Designing a minibinder against a YtzH-like protein

The target is the YtzH-like protein of Bacillus taeanensis: MNKYNLKKGVHFMPINNQDKIKLLHDLLEDHQLDCCGTASECEQIARLALSLIENGQLNYETNEILSQIKEYSISGSSHAELDTHIKNNQQYLTGWVSSLDQLT

The starting binder has 81 residues: SVDELIDELADKFAKDEEDKIEKLGKDHARKRGIRRAKRVARFKKLLADNFKGLKDPEDIRAQIVYFIEKEPGFFEDILEQ

Predicted complex (target, then binder):
């Protein structure tokens, strides 16, 4: 355990997977509903998806969904026409948002 | 003149269409902002629950920075406040 985590009796408590999944759901729902977004949002989504995958606590089917979301977000973060990328992925966004909603 | 009336009506119609487009964009952005504000409030409550008992603002800030650095992607909304 890191010394900072023990200073003054404060424990570092990792954010649980449910909170991370709920945030990921909300960020993707913004893309789904708004049909627009930012490169920063894509970078945030990619980091969240990778964090959940690396925890290793989620089942195979969920990790497959997270991997798809990660690839979508990495592609979006460098996309010249991000809003077009989001619109072109609307069917995937609908499915991902629904799947993540069932997990929370 | 008839031509002047036609031009006046065309200008009014163009103005009405422009106002409609701007209004739809503003409503869309407002709804997105409300969703984000709710997320930020949840994050602030989660931080407060984790660090209640700390009274020194510098200690609270240092622990929050450390916590955020260990959870990539989760707290970006707060940082943009």
């Amino acid at each position: 355990m890191n010394k900072y985590n023990l200073k003054k009796g404060v424990h570092f408590m990792p954010i649980n997977n449910q909170d991370k999944i709920k945030l990921l759901h909300d960020l993707l729902e913004d893309h789904q509903l708004d049909c627009c977004g930012t490169a920063s949002e894509c970078e945030q989504i990619a980091r969240l998806a990778l964090s959940l995958i690396e925890n290793g606590q989620l089942n195979y089917e969920t990790n497959e969904i997270l991997s798809q979301i990660k690839e979508y977000s990495i592609s979006g973060s460098s996309h010249a026409e991000l809003d077009t990328h989001i619109k072109n992925n609307q069917q995937y966004l609908t499915g991902w948002v629904s799947s993540l909603d069932q997990l929370t | 003149s008839v031509d002047e009336l036609i031009d006046e009506l065309a200008d009014k119609f163009a103005k009405d269409e422009e106002d409609k487009i701007e209004k739809l964009g503003k409503d869309h952005a407002r709804k997105r902002g409300i969703r984000r504000a709710k997320r930020v409030a949840r994050f602030k409550k989660l931080l407060a629950d984790n660090f209640k008992g700390l009274k020194d603002p510098e200690d609270i800030r240092a622990q929050i920075v450390y916590f955020i650095e260990k959870e990539p992607g989760f707290f970006e909304d707060i940082l943009e406040q």

The site combines an acidic helical stretch (target D26, D30, D34 and E41), a hydrophobic patch (target I15, L23 and L48) and a loop around target F12. Binder helix 3 presents arginines to the acids, while helices 4 and 5 bring aromatic side chains to the loop and patch. All structures and binding effects described here come from computation, not experiment. Target residues are labelled as such, and all others belong to the binder.

1. R42→W/K52→R/G73→A makes predicted binding much stronger. R42 sat against target K22, a like charge, whereas W42 lies along target D19, K22 and L23, plausibly replacing repulsion with packing. A73 reaches target R47 and L48, where glycine hardly made contact. Position 52 has no steady partner either way. The pose shifts, and the three changes share the credit as this candidate becomes the working design.

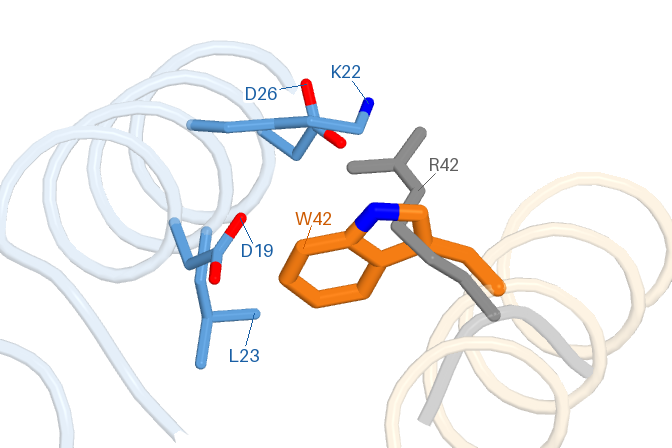
R42→W beside target D19, K22, L23 and D26, with the old side chain gray, the new one orange and target residues blue. Throughout, dashed lines are the polar contacts of just the one model drawn; the text goes by what most predictions agree on, which may be fewer bonds.

2. L24→Q/D56→P has a strongly negative predicted effect. Position 24 trades a nonpolar contact with target C36 for one with target G37, and F13 loses its hold on target L23 and Q44. Position 56 stays off the interface, though proline could strain its loop. The working design stands.

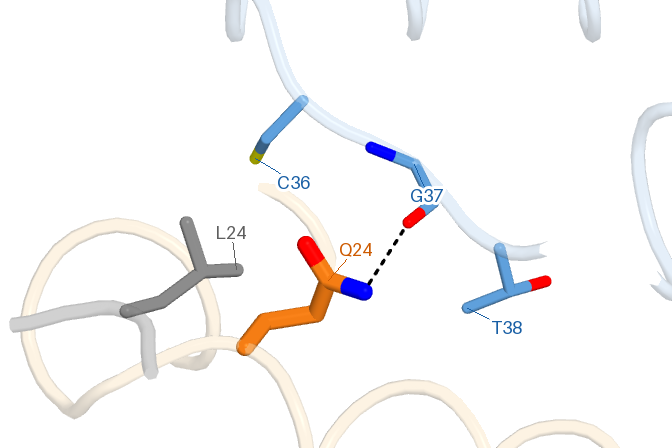
L24→Q near target C36, G37 and T38.

3. With N50→V/F67→I, predicted binding is weaker. N50 rested on target F12, but valine only grazes target M13. Isoleucine loses the contact F67 made with target I15. Both branched side chains may lack the reach needed here, and neither is kept.

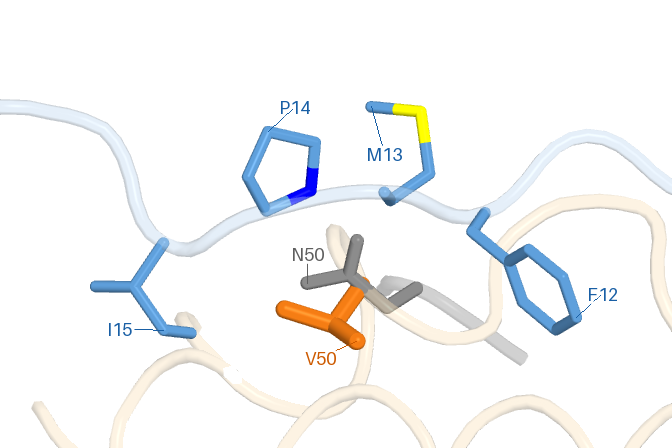
N50→V beside target F12, M13, P14 and I15.

4. The predicted effect of K20→F/N50→K is positive. F20 still packs against target T38 but gives up a salt bridge to target E41. K50 leaves target F12 to lie along target M13, hydrogen-bond to the backbone of target P14 and pair with target D19. Lysine's long chain and charged tip seem well suited to this spot, although its contribution is not isolated. Both changes enter the working design.

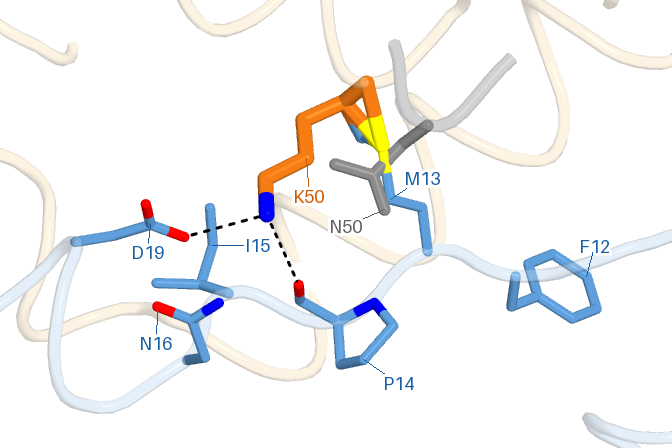
N50→K with target M13, P14 and D19 among its neighbours.

5. K31→A/W42→F/K50→Q leaves predicted binding far weaker. The changes trim a lysine lying on target D34 and C36, shrink the ring on target K22 and L23, and remove the charge facing target D19. The candidate cannot be placed reliably on the target, so there are no new contacts to interpret, and it is dropped.

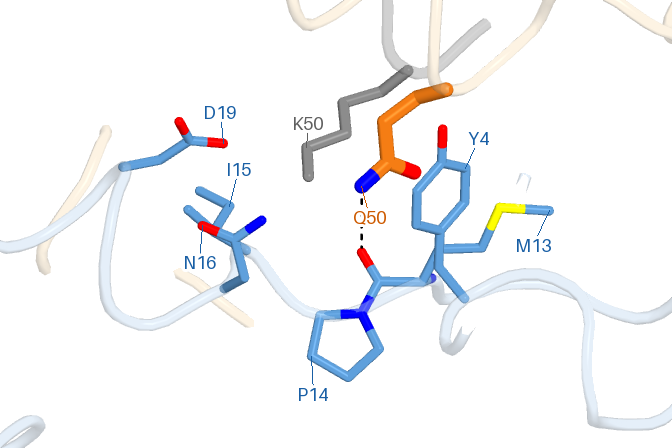
K50→Q near target M13, P14 and D19.

6. For R35→Q/F51→W/A73→V, the predicted effect is large and negative. R35 formed salt bridges with target D34 and E41, while neutral glutamine merely brushes target D30, a likely cost on so acidic a surface. V73 keeps contact with target R47 and adds a backbone hydrogen bond, and position 51 remains off the interface. Nothing carries forward.

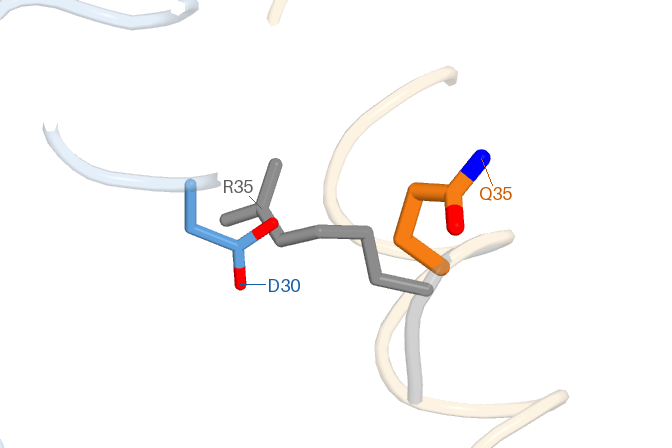
R35→Q near target D30, with the old binder overlaid on the new pose.

7. H28→K/E71→Q weakens predicted binding sharply. H28 touched target C36 and D83, and E71 lay on target I15 while pairing with target K20. Neither replacement finds a steady partner, and the pose moves, suggesting that one or both originals help position the binder. They stay in the working design.

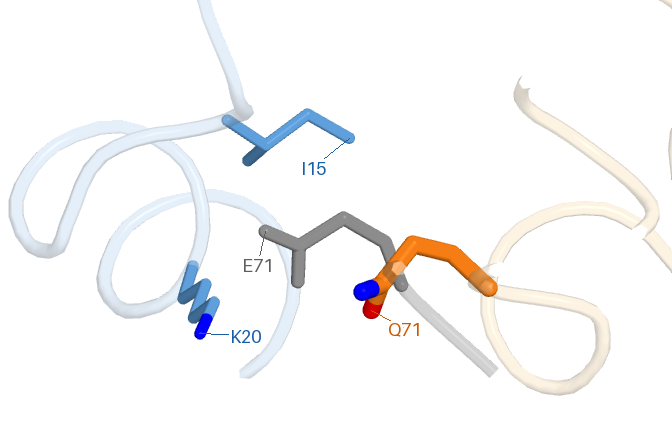
E71→Q beside target I15 and K20.

8. Predicted binding is much weaker with K50→F/A62→L/E76→Y. F50 packs on target P14 and I15 but cannot supply lysine's hydrogen bond or salt bridge. L62 loses alanine's contact with target F12. Y76 spreads over target S40, E43, Q44 and R47, swapping a hydrogen bond to target S40 for one to target E43. The added packing apparently fails to cover the losses, and the candidate is set aside.

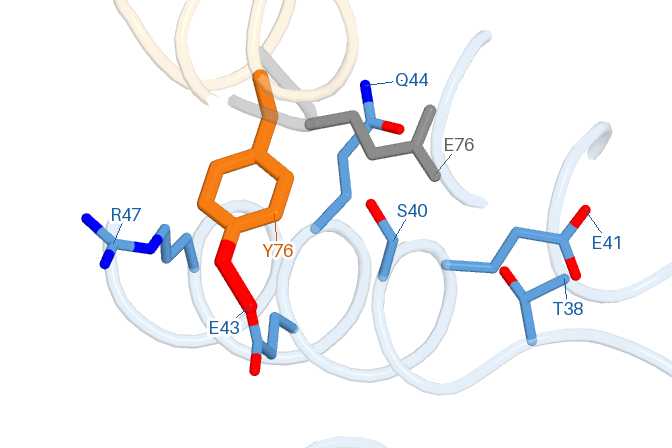
E76→Y among target S40, E43, Q44 and R47.

9. E71→Q/E76→H gives a strongly negative predicted effect. Q71 stays on target I15 this time, but its link to target K20 is a hydrogen bond instead of a salt bridge. H76 rests on target R47, giving up target S40 and Q44. Both acids are retained.

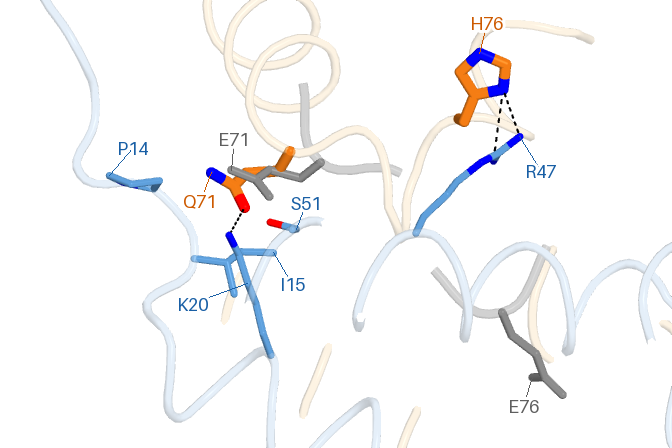
E76→H and E71→Q with target I15, K20 and R47, the old binder overlaid on the new pose.

10. Under L46→I/E76→H, predicted binding is far weaker. Isoleucine branches closer to the backbone and nearly loses leucine's contact with target D19. H76 keeps contact with target S40 and Q44 but lacks the backbone hydrogen bond to target R47. Either change could be responsible, and neither is adopted.

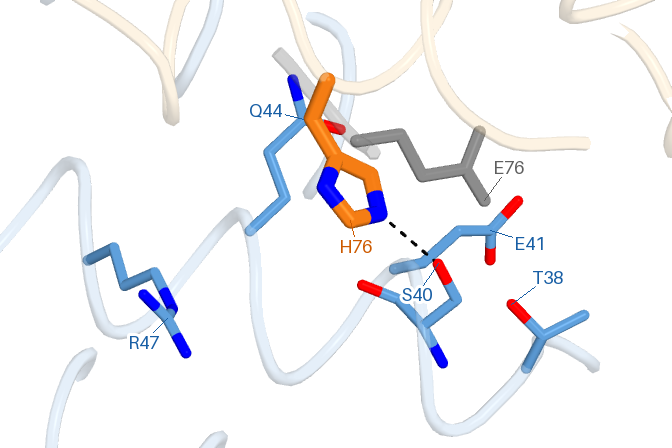
E76→H near target S40, Q44 and R47.

11. G53→D/E80→K has a large negative predicted effect. K80 gains a salt bridge to target E43 where glutamate had no partner, yet R39 loses its bridge to target D26 and F13 leaves target L23. Position 53 makes no steady contact, so the new contacts explain little; its loop may need glycine's flexibility. The working design is unchanged.

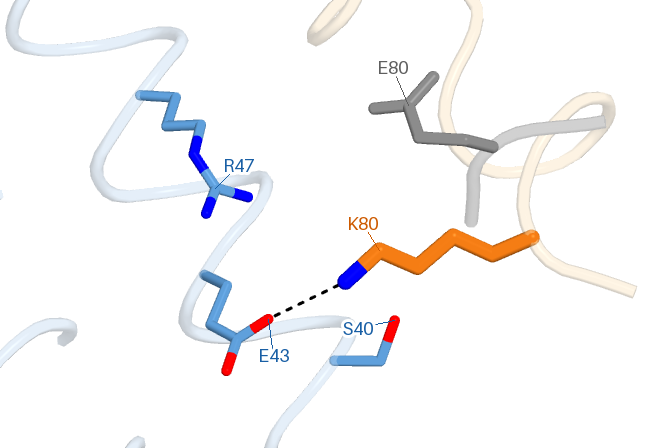
E80→K near target S40, E43 and R47, with the old binder overlaid on the new pose.

12. L24→I/Q63→M makes predicted binding much weaker. I24 settles on target D34, where leucine only skimmed target T38, while F20 loses target T38. M63 still packs on target F12 but cannot replace glutamine's hydrogen bond to the backbone of target M13. The candidate is discarded.

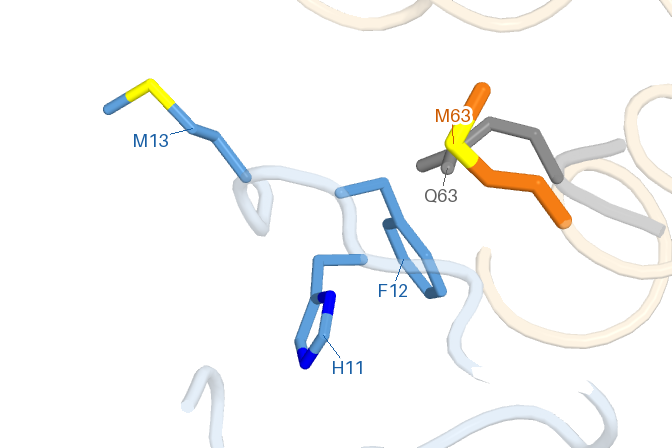
Q63→M beside target H11, F12 and M13.

13. The predicted effect of R35→K/K70→L/F75→M is strongly negative. K35 stays charged but pairs with target E29 and D30 instead of target D34 and E41. Position 70 moves from target Y4 to target I15 and L48, and M75 loses the backbone hydrogen bond F75 made to target R47. With the pose shifting too, charge at 35 evidently cannot preserve the arrangement alone. None of these changes is kept.

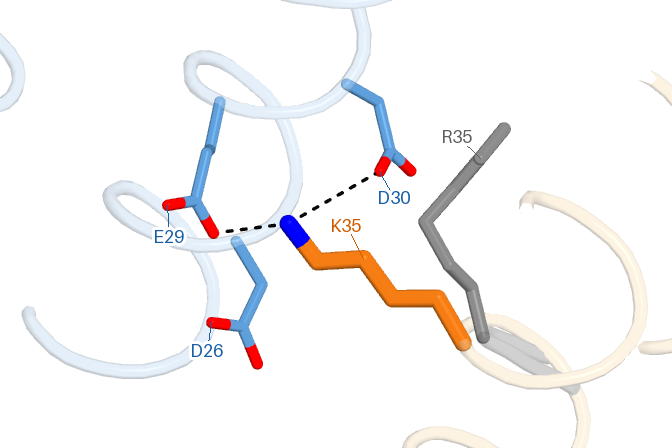
R35→K near target D26, E29 and D30, with the old binder overlaid on the new pose.

14. With D49→E/D77→P, predicted binding is stronger. E49 just reaches target M13, which aspartate did not. D77 grazed target R47, whereas P77 packs against target Q44 and may stiffen the local backbone. The pose shifts and several contacts are lost, including Q63's bond to target M13, so the contacts explain the gain only partly. This becomes the working design.

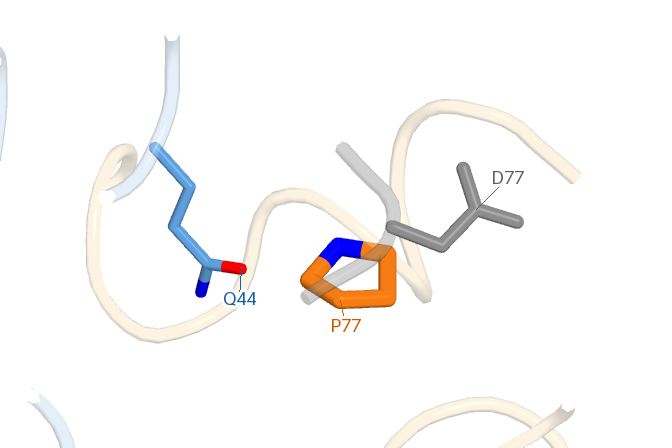
D77→P beside target Q44, with the old binder overlaid on the new pose.

15. D19→K/E76→H leaves predicted binding essentially unchanged. Binder position 19 has no steady partner in either form. H76 gives up a salt bridge to target R47, but escapes the like charge of target E43 and hydrogen-bonds to target S40, perhaps an even trade. Histidine is therefore tolerable in this setting, though the working design stays as it is.

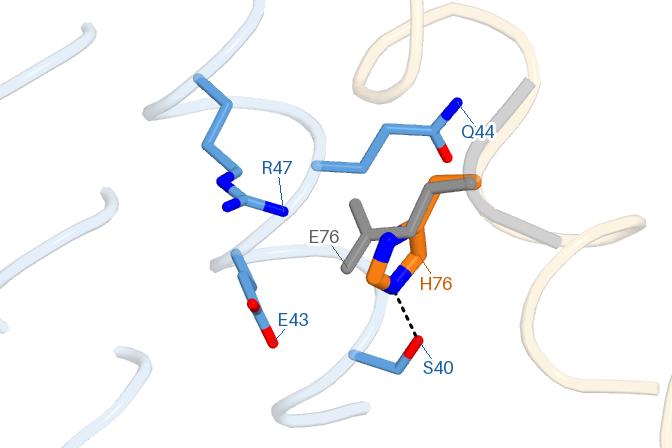
E76→H among target S40, E43, Q44 and R47.

16. L46→D/E49→M/E71→D has a strongly negative predicted effect. D46 puts an acid beside target D19, probably turning leucine's packing into repulsion. M49 loses the light touch on target M13. The shorter D71 still pairs with target K20 and bonds to target S51, but leaves target I15. The pose moves, and the changes are not retained.

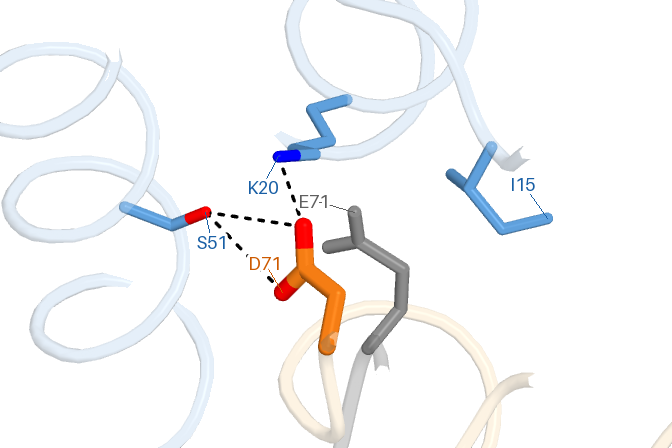
E71→D near target I15, K20 and S51.

The best design overall is candidate 14, carrying K20→F/R42→W/D49→E/N50→K/K52→R/G73→A/D77→P. Its modelled interface is confident, and its predicted binding is much stronger than that of the starting binder.

Final sequence: SVDELIDELADKFAKDEEDFIEKLGKDHARKRGIRRAKRVAWFKKLLAEKFRGLKDPEDIRAQIVYFIEKEPAFFEPILEQ

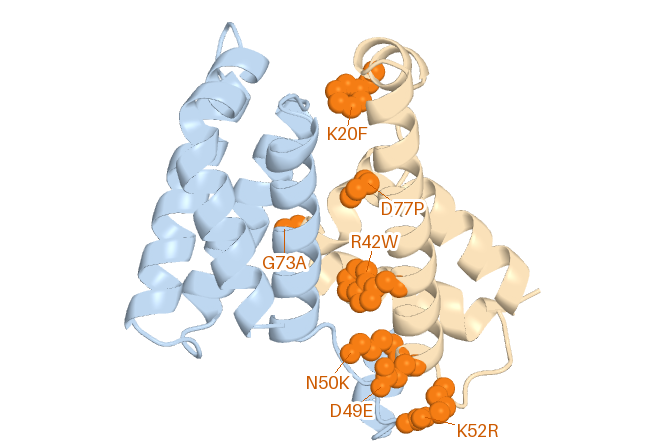
The final complex, with the target pale blue, the binder pale orange and side chains that differ from the start as orange spheres.

Because changes always come in groups, preferences at single positions are inferences. The predictions favor arginines at 32, 35, 36 and 39 facing the acidic stretch of the target, and a lysine at 50 that reaches both target D19 and the loop backbone. They favor tryptophan at 42 against target K22, leucine at 46 against target D19, and glutamate at 71 spanning target I15 and K20. Phenylalanines at 67, 74 and 75 cover the region around target P14, I15 and L23, while F20 and L24 meet target C36. Compact A73 and P77 suit the helix bearing target Q44 and R47.

The predictions argue against placing like charges opposite target D19 or K22, removing the charge at 35, 50 or 71, and shortening side chains that only just span the interface. Even conservative swaps and loop changes away from the target deserve caution, and a new salt bridge is no guarantee of stronger predicted binding.